# Shaping a nanobody against a Flavobacteriaceae methyltransferase

A cysteine lies on a strand beside a helix, offering a small, sulfur-tipped surface for a binder's side chains to cover. It belongs to our target, methyltransferase type 11 from Flavobacteriaceae, whose sequence here may represent a single domain.

The target: MHRPNPIEIFKTNVEDESTAVRTVNALHENFKNVCANFDLEDCDRILRVESLDGNFLLHEIQQFLNNLNLEVQLIMD

The starting nanobody: QVQLQESGGGLVQPGGSLRLSCAASGRTLSGYHVSWFRQAPGKEREFVAVAFWGTGRTFYADSVQGRFTVSRDDAKNTVYLQMNSLKPEDTAVYYCAITSPFRRLREPKYWGQGTQVTVSS

In silico complex, binder last:
């Protein structure tokens, strides 16, 4: 039985596309098994980080984002 | 406003190889992740591989890891899928697709028309 790949959703204060792209690239460079995308049209400036292989390092991803000085808040499903 | 055209599909024996191409027109591939998906008869479309923009990284579904290689040539506005050690279960229509950093990878907006790959004795 396949389980859905984990996805974590963060509320952010990122408003400009260049910061969003740099953040996505940084996540892809530093976490080999994830894909990230922003939805900047959402009022919460949503960042999605999705596992590509079912493995997920939530704590490390949160610390990484904090080290980029982004204001992020995990949104629990 | 963007057109993706796959080519290189065909009939091949088990153990053989094929190289698929996906040429883009109307828009540059710069700024987009390029993915391959496939759909076998009676099955849902499934992710195969992605070539990320910006980092040079790739990622592969478990079923093709070690056998398939995705690459991109942004100067030629083209992406490739080298398929080695082909198995009958690789039989499918293969689609290329592009995704921006503002959209989920598994929900691409732009798709090619597909190219048939058949692996049969």

All structures and binding effects below are computed, with nothing measured. Numbering runs sequentially along each chain and follows no antibody scheme.

The nanobody reaches the target with its three binding loops, CDR1, CDR2 and CDR3. Each candidate is made from the best design so far and compared with it.

## 1. What does T55V do in CDR2?

It is predicted to be neutral, and the starting design stays. Valine swaps threonine's hydroxyl for a methyl and rests against the same target helix residues, N25 and E29. The hydroxyl seems to contribute little.

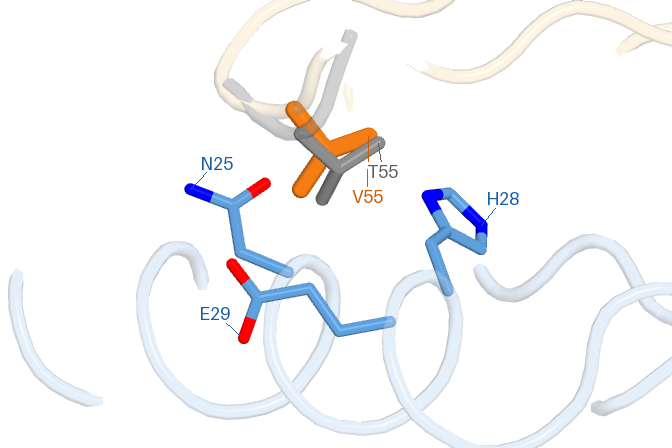
T55V beside target N25, H28 and E29, with the old side chain in gray, the new in orange and the target in blue. Throughout, dashed lines are the polar contacts of just the one model drawn; a bond that most other predictions lack is treated as absent in the text.

## 2. How do G54L, P101R and R106F fare together?

Predicted binding is far weaker. In the starting binder, CDR2's G54 grazes target N25, while in CDR3, P101 lies against target V21 and V24 and R106 forms a salt bridge with target E50. The candidate cannot be placed reliably. A charged arginine may suit those valines poorly, but any of the substitutions could be responsible.

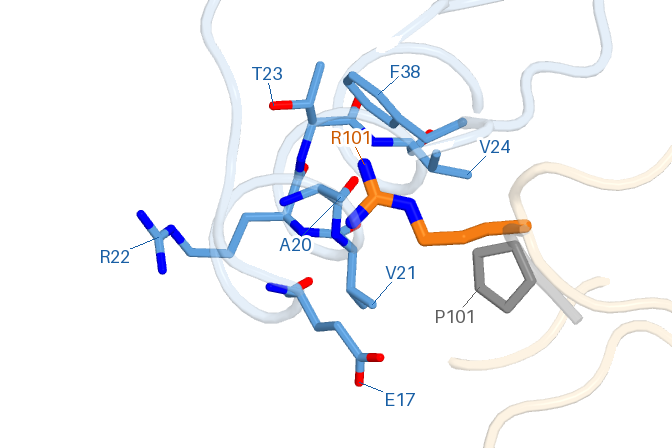
P101R laid onto the earlier design's pose, near target V21, V24 and F38.

## 3. What comes of F52Y, F102L and R103G?

The set is computed to be strongly unfavorable. In CDR2, F52 contacts target H28, C35 and L52; tyrosine keeps only H28 and adds a hydrogen bond to the target's V34 backbone. In CDR3, F102 nestles among target E17, A20, V21, F38 and L40. Leucine loses E17 and L40, though it gains V24 and a backbone hydrogen bond with F38.

Binder position 103 hardly meets the target either way, but glycine may loosen the loop. The separate effects cannot be untangled.

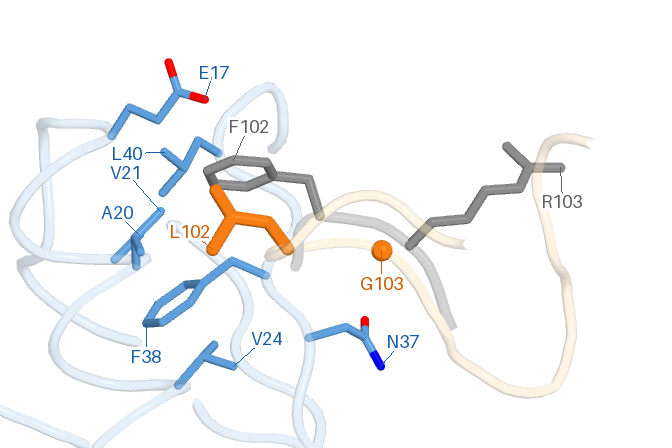
F102L and R103G with target residues including A20, V21, N37 and F38.

## 4. What happens with H33T, F52V and F102I?

Computed binding goes down sharply, and no dependable arrangement emerges. Each substitution replaces a ring with a smaller, branched side chain. H33 in CDR1 and F52 normally cover target H28, while F102 occupies the patch around target F38, so too much packing may disappear at once.

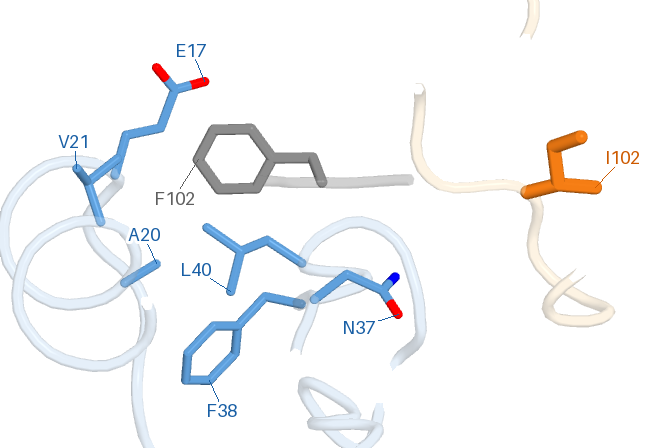
F102I overlaid on the earlier pose, among target A20, V21, F38 and L40.

## 5. What does F102Y do alone?

It is predicted to be very harmful, and the binder's position becomes uncertain. Tyrosine adds only a hydroxyl, but the phenylalanine's surroundings, including target A20, V21, F38 and L40, are largely nonpolar. A plausible reading is that the hydroxyl finds neither room nor a partner there.

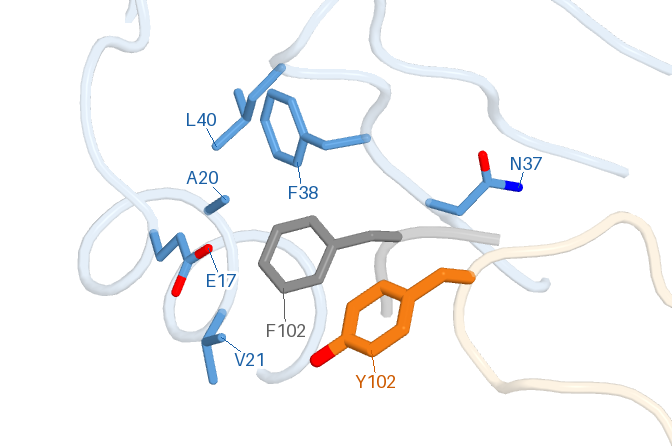
F102Y with target E17, A20, V21, N37, F38 and L40.

## 6. How does F52M fare?

Predicted binding is much weaker, with no trustworthy structure to inspect. Methionine is hydrophobic but flexible, and it probably cannot reproduce the flat face that phenylalanine presents to target H28, C35 and L52.

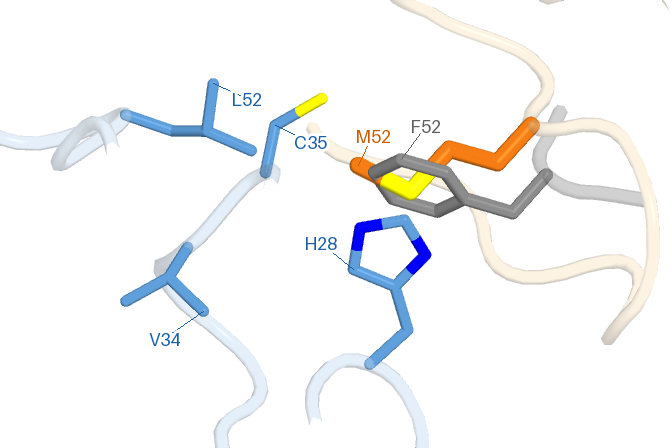
F52M beside target H28, V34, C35 and L52.

## 7. What is the effect of L105V in CDR3?

Computed binding goes down. Leucine and valine both touch target C35, and binder R106 even gains packing against target E50, so the contacts do not explain the loss. The shorter valine may cover the cysteine less snugly.

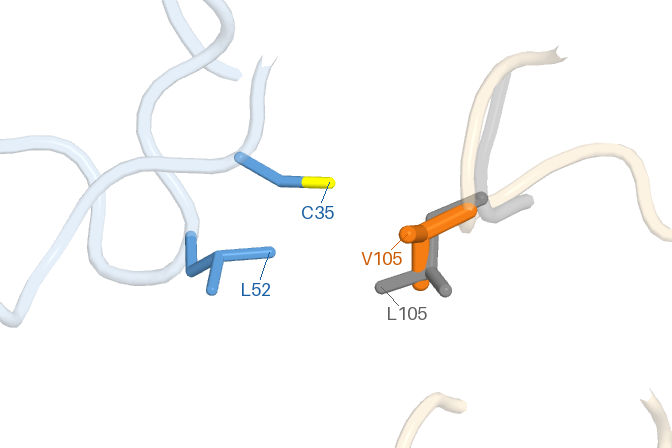
L105V next to target C35 and L52.

## 8. What about F52H?

This substitution is predicted to be strongly deleterious, and the complex cannot be modelled with confidence. Histidine keeps a ring but is smaller and more polar. The space between target H28, C35 and L52 appears to need phenylalanine's size and nonpolar character as well as its flatness.

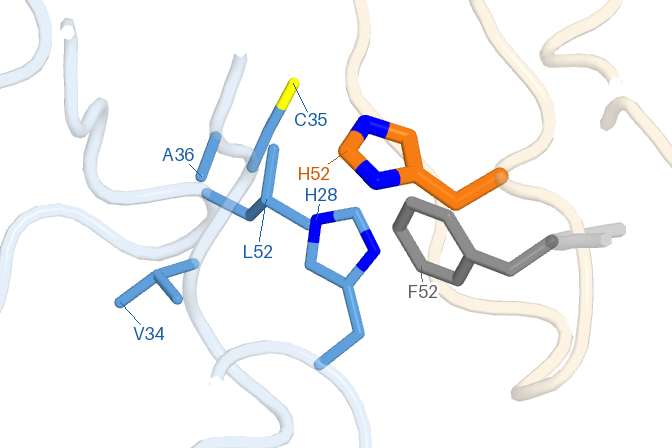
F52H among target H28, V34, C35, A36 and L52.

## 9. Where do T55S, R57H and F102L lead?

Together they are computed to be unfavorable. In CDR2, S55 trades contact with target N25 for H28, and H57 touches target H28 and K32 but lacks arginine's hydrogen bond to the H28 backbone. Binder L102 retains only target E17 from phenylalanine's neighbors. That lost hydrophobic contact is a likely cause, though it is not isolated here.

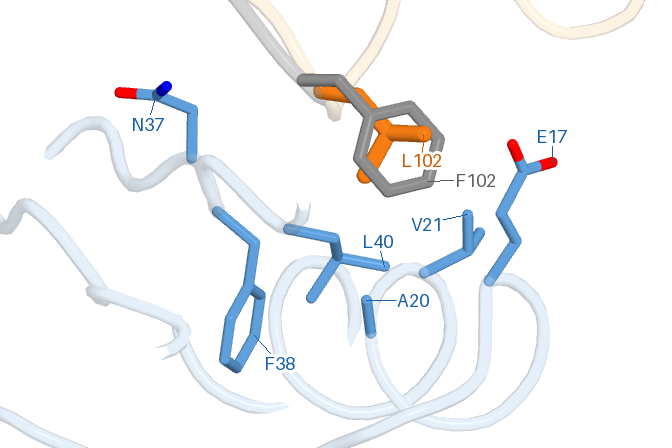
F102L with target residues including E17, V21, F38 and L40.

## 10. What does P101L change?

Predicted binding is weaker. Leucine preserves proline's contacts with target V21 and V24 and its backbone hydrogen bond with target F38, but the binder's adjacent F102 loses touch with V21. Proline's rigid ring may help hold that phenylalanine in place.

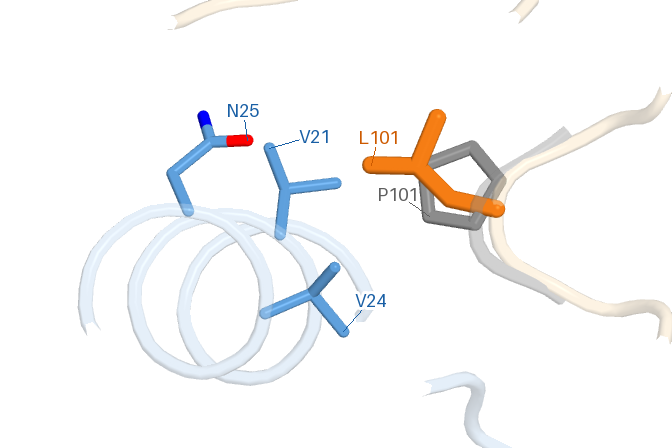
P101L against target V21, V24 and N25.

## 11. How does the design respond to R57V?

The change is predicted to be harmless but brings no gain, so the starting design remains the best so far. Arginine hydrogen-bonds to the target's H28 backbone while sitting against the similarly charged target K32. Valine gives up both and leans on target E29. The losses and gains may roughly cancel.

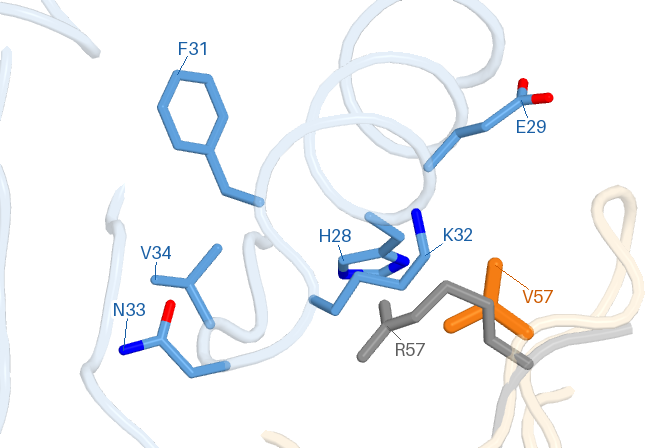
R57V near target H28, E29 and K32.

## 12. What follows from R106L in CDR3?

Computed binding goes up, and this candidate becomes the best design so far. Arginine's salt bridge with target E50 gives way to leucine resting against E50 and target L52. Exposed salt bridges often earn little because water competes for both charges, so covering nonpolar surface may be the better bargain.

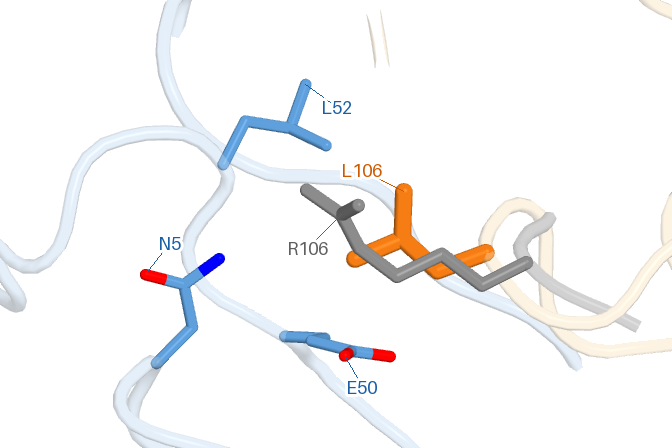
R106L with target N5, E50 and L52.

## 13. What do R103T, R104Q and E107R do on top of R106L?

They are predicted to be beneficial, and all are carried forward. Binder Q104 keeps arginine's contact with target R48 but drops its salt bridge to target E50. Binder R107 now supplies that bridge, from a position where glutamate had no steady contact. Position 103 stays at the fringe, near target N37.

Moving the positive charge along CDR3 may satisfy E50 while easing repulsion from R48, although no substitution can take the credit alone.

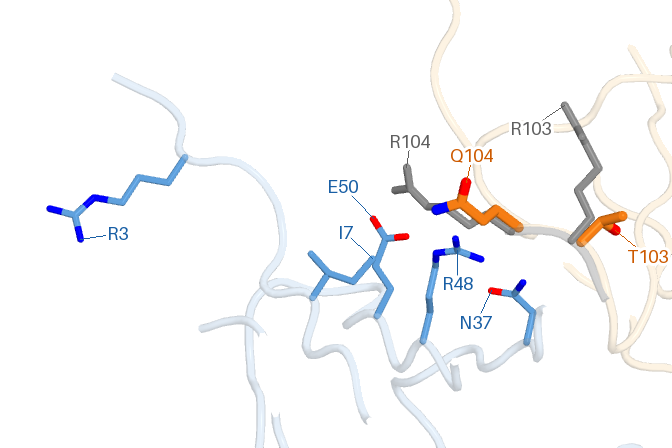
R104Q and R103T near target N37, R48 and E50.

## 14. How do F52Y, L106Q and R107E work out?

Predicted binding is far weaker than for candidate 13. Binder Q106 loses leucine's hold on target L52 and only brushes E50, while E107 forfeits the salt bridge to that glutamate. Binder Y52 keeps target H28 and C35 and again hydrogen-bonds to the V34 backbone. The losses around E50 could explain the result, but tyrosine may contribute too.

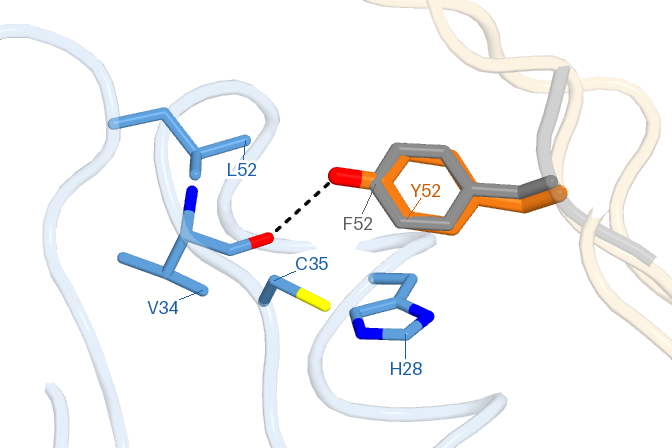
F52Y beside target H28, V34, C35 and L52.

## 15. What happens when CDR2 takes W53R, G54E and F59W?

The combination is computed to be highly unfavorable. Binder R53 exchanges tryptophan's contact with target V21 for a hydrogen bond to N25, E54 hydrogen-bonds to target H28, and W59 keeps target N33, L52 and D53 but loses K32. Meanwhile, binder H33 and F52 both come away from H28. The new polar bonds apparently fail to repay the displaced ring packing.

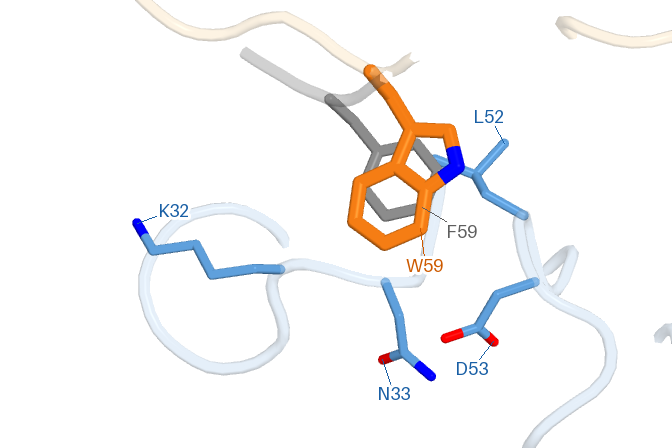
F59W with target K32, N33, L52 and D53.

## 16. What does L105T do?

Computed binding drops steeply, and the nanobody has no reliable placement. Threonine is shaped like valine but brings a hydroxyl to the position that covers target C35. Taken with L105V, this suggests that both reach and hydrophobicity matter there.

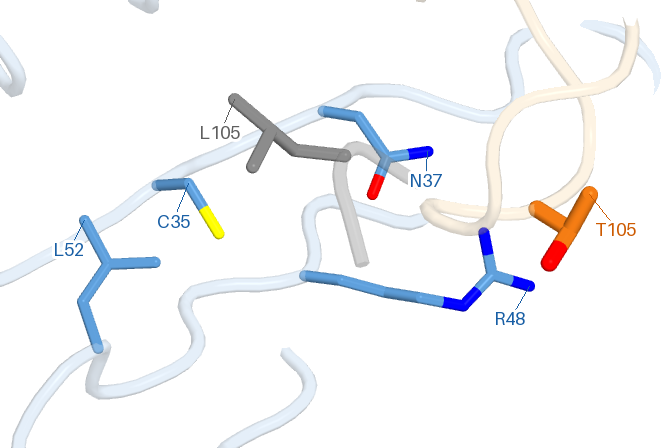
L105T laid onto the earlier pose, near target C35, N37, R48 and L52.

## 17. What results from R57S, T103R and R107Y?

The set is predicted to be very harmful. In the best design so far, binder R57 forms a salt bridge with target E29, and R107 forms one with target E50. Serine and tyrosine only skim those residues, while position 103 remains marginal. Losing the charge pairs is a plausible cause, though their shares are unknown.

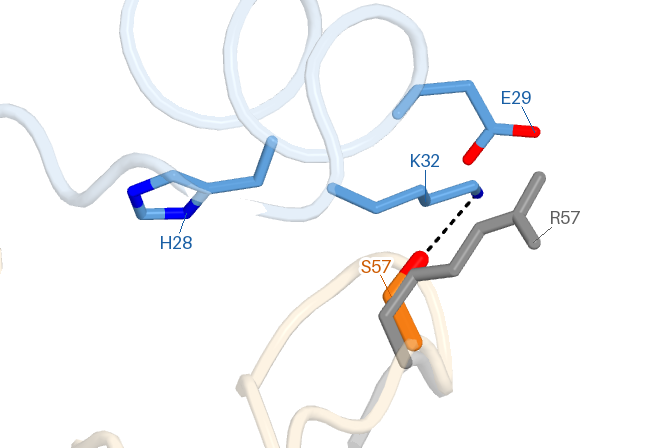
R57S beside target H28, E29 and K32.

## The resulting design

The best design overall is candidate 13, which carries R103T, R104Q, R106L and E107R. Its predicted binding is far stronger than that of the start, and its interface is modelled with confidence.

Its sequence: QVQLQESGGGLVQPGGSLRLSCAASGRTLSGYHVSWFRQAPGKEREFVAVAFWGTGRTFYADSVQGRFTVSRDDAKNTVYLQMNSLKPEDTAVYYCAITSPFTQLLRPKYWGQGTQVTVSS

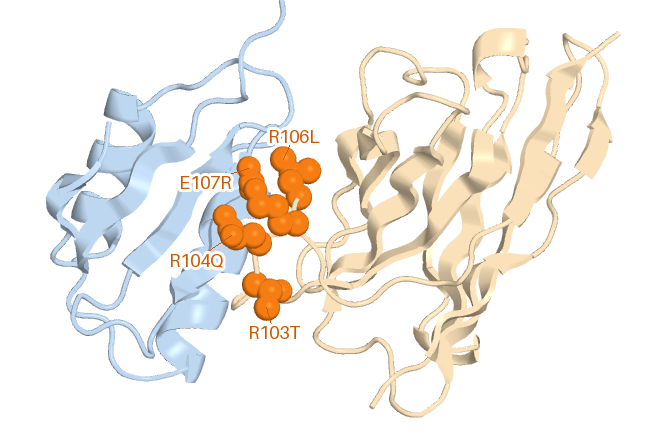
The whole final complex, with the target in pale blue, the binder in pale orange and side chains that differ from the start as orange spheres.

## What this target wants from a binder

The predictions favor a closely fitted hydrophobic core. That means phenylalanine at binder position 102 for the patch around target F38, phenylalanine at 52 against target H28 and C35, and leucine at 105 over that cysteine. Proline is preferred at 101, beside target V21 and V24.

At the edge, they favor leucine at binder position 106 against target E50 and L52. As a package, they also favor neutral residues at 103 and 104 with an arginine at 107 that pairs with E50. Positions 55 and 57 look more forgiving, since each accepts valine in the starting design.

The predictions argue against shrinking the core side chains or making them more polar, even by one hydroxyl. They also discourage new hydrogen bonds that come at the cost of aromatic packing around target H28.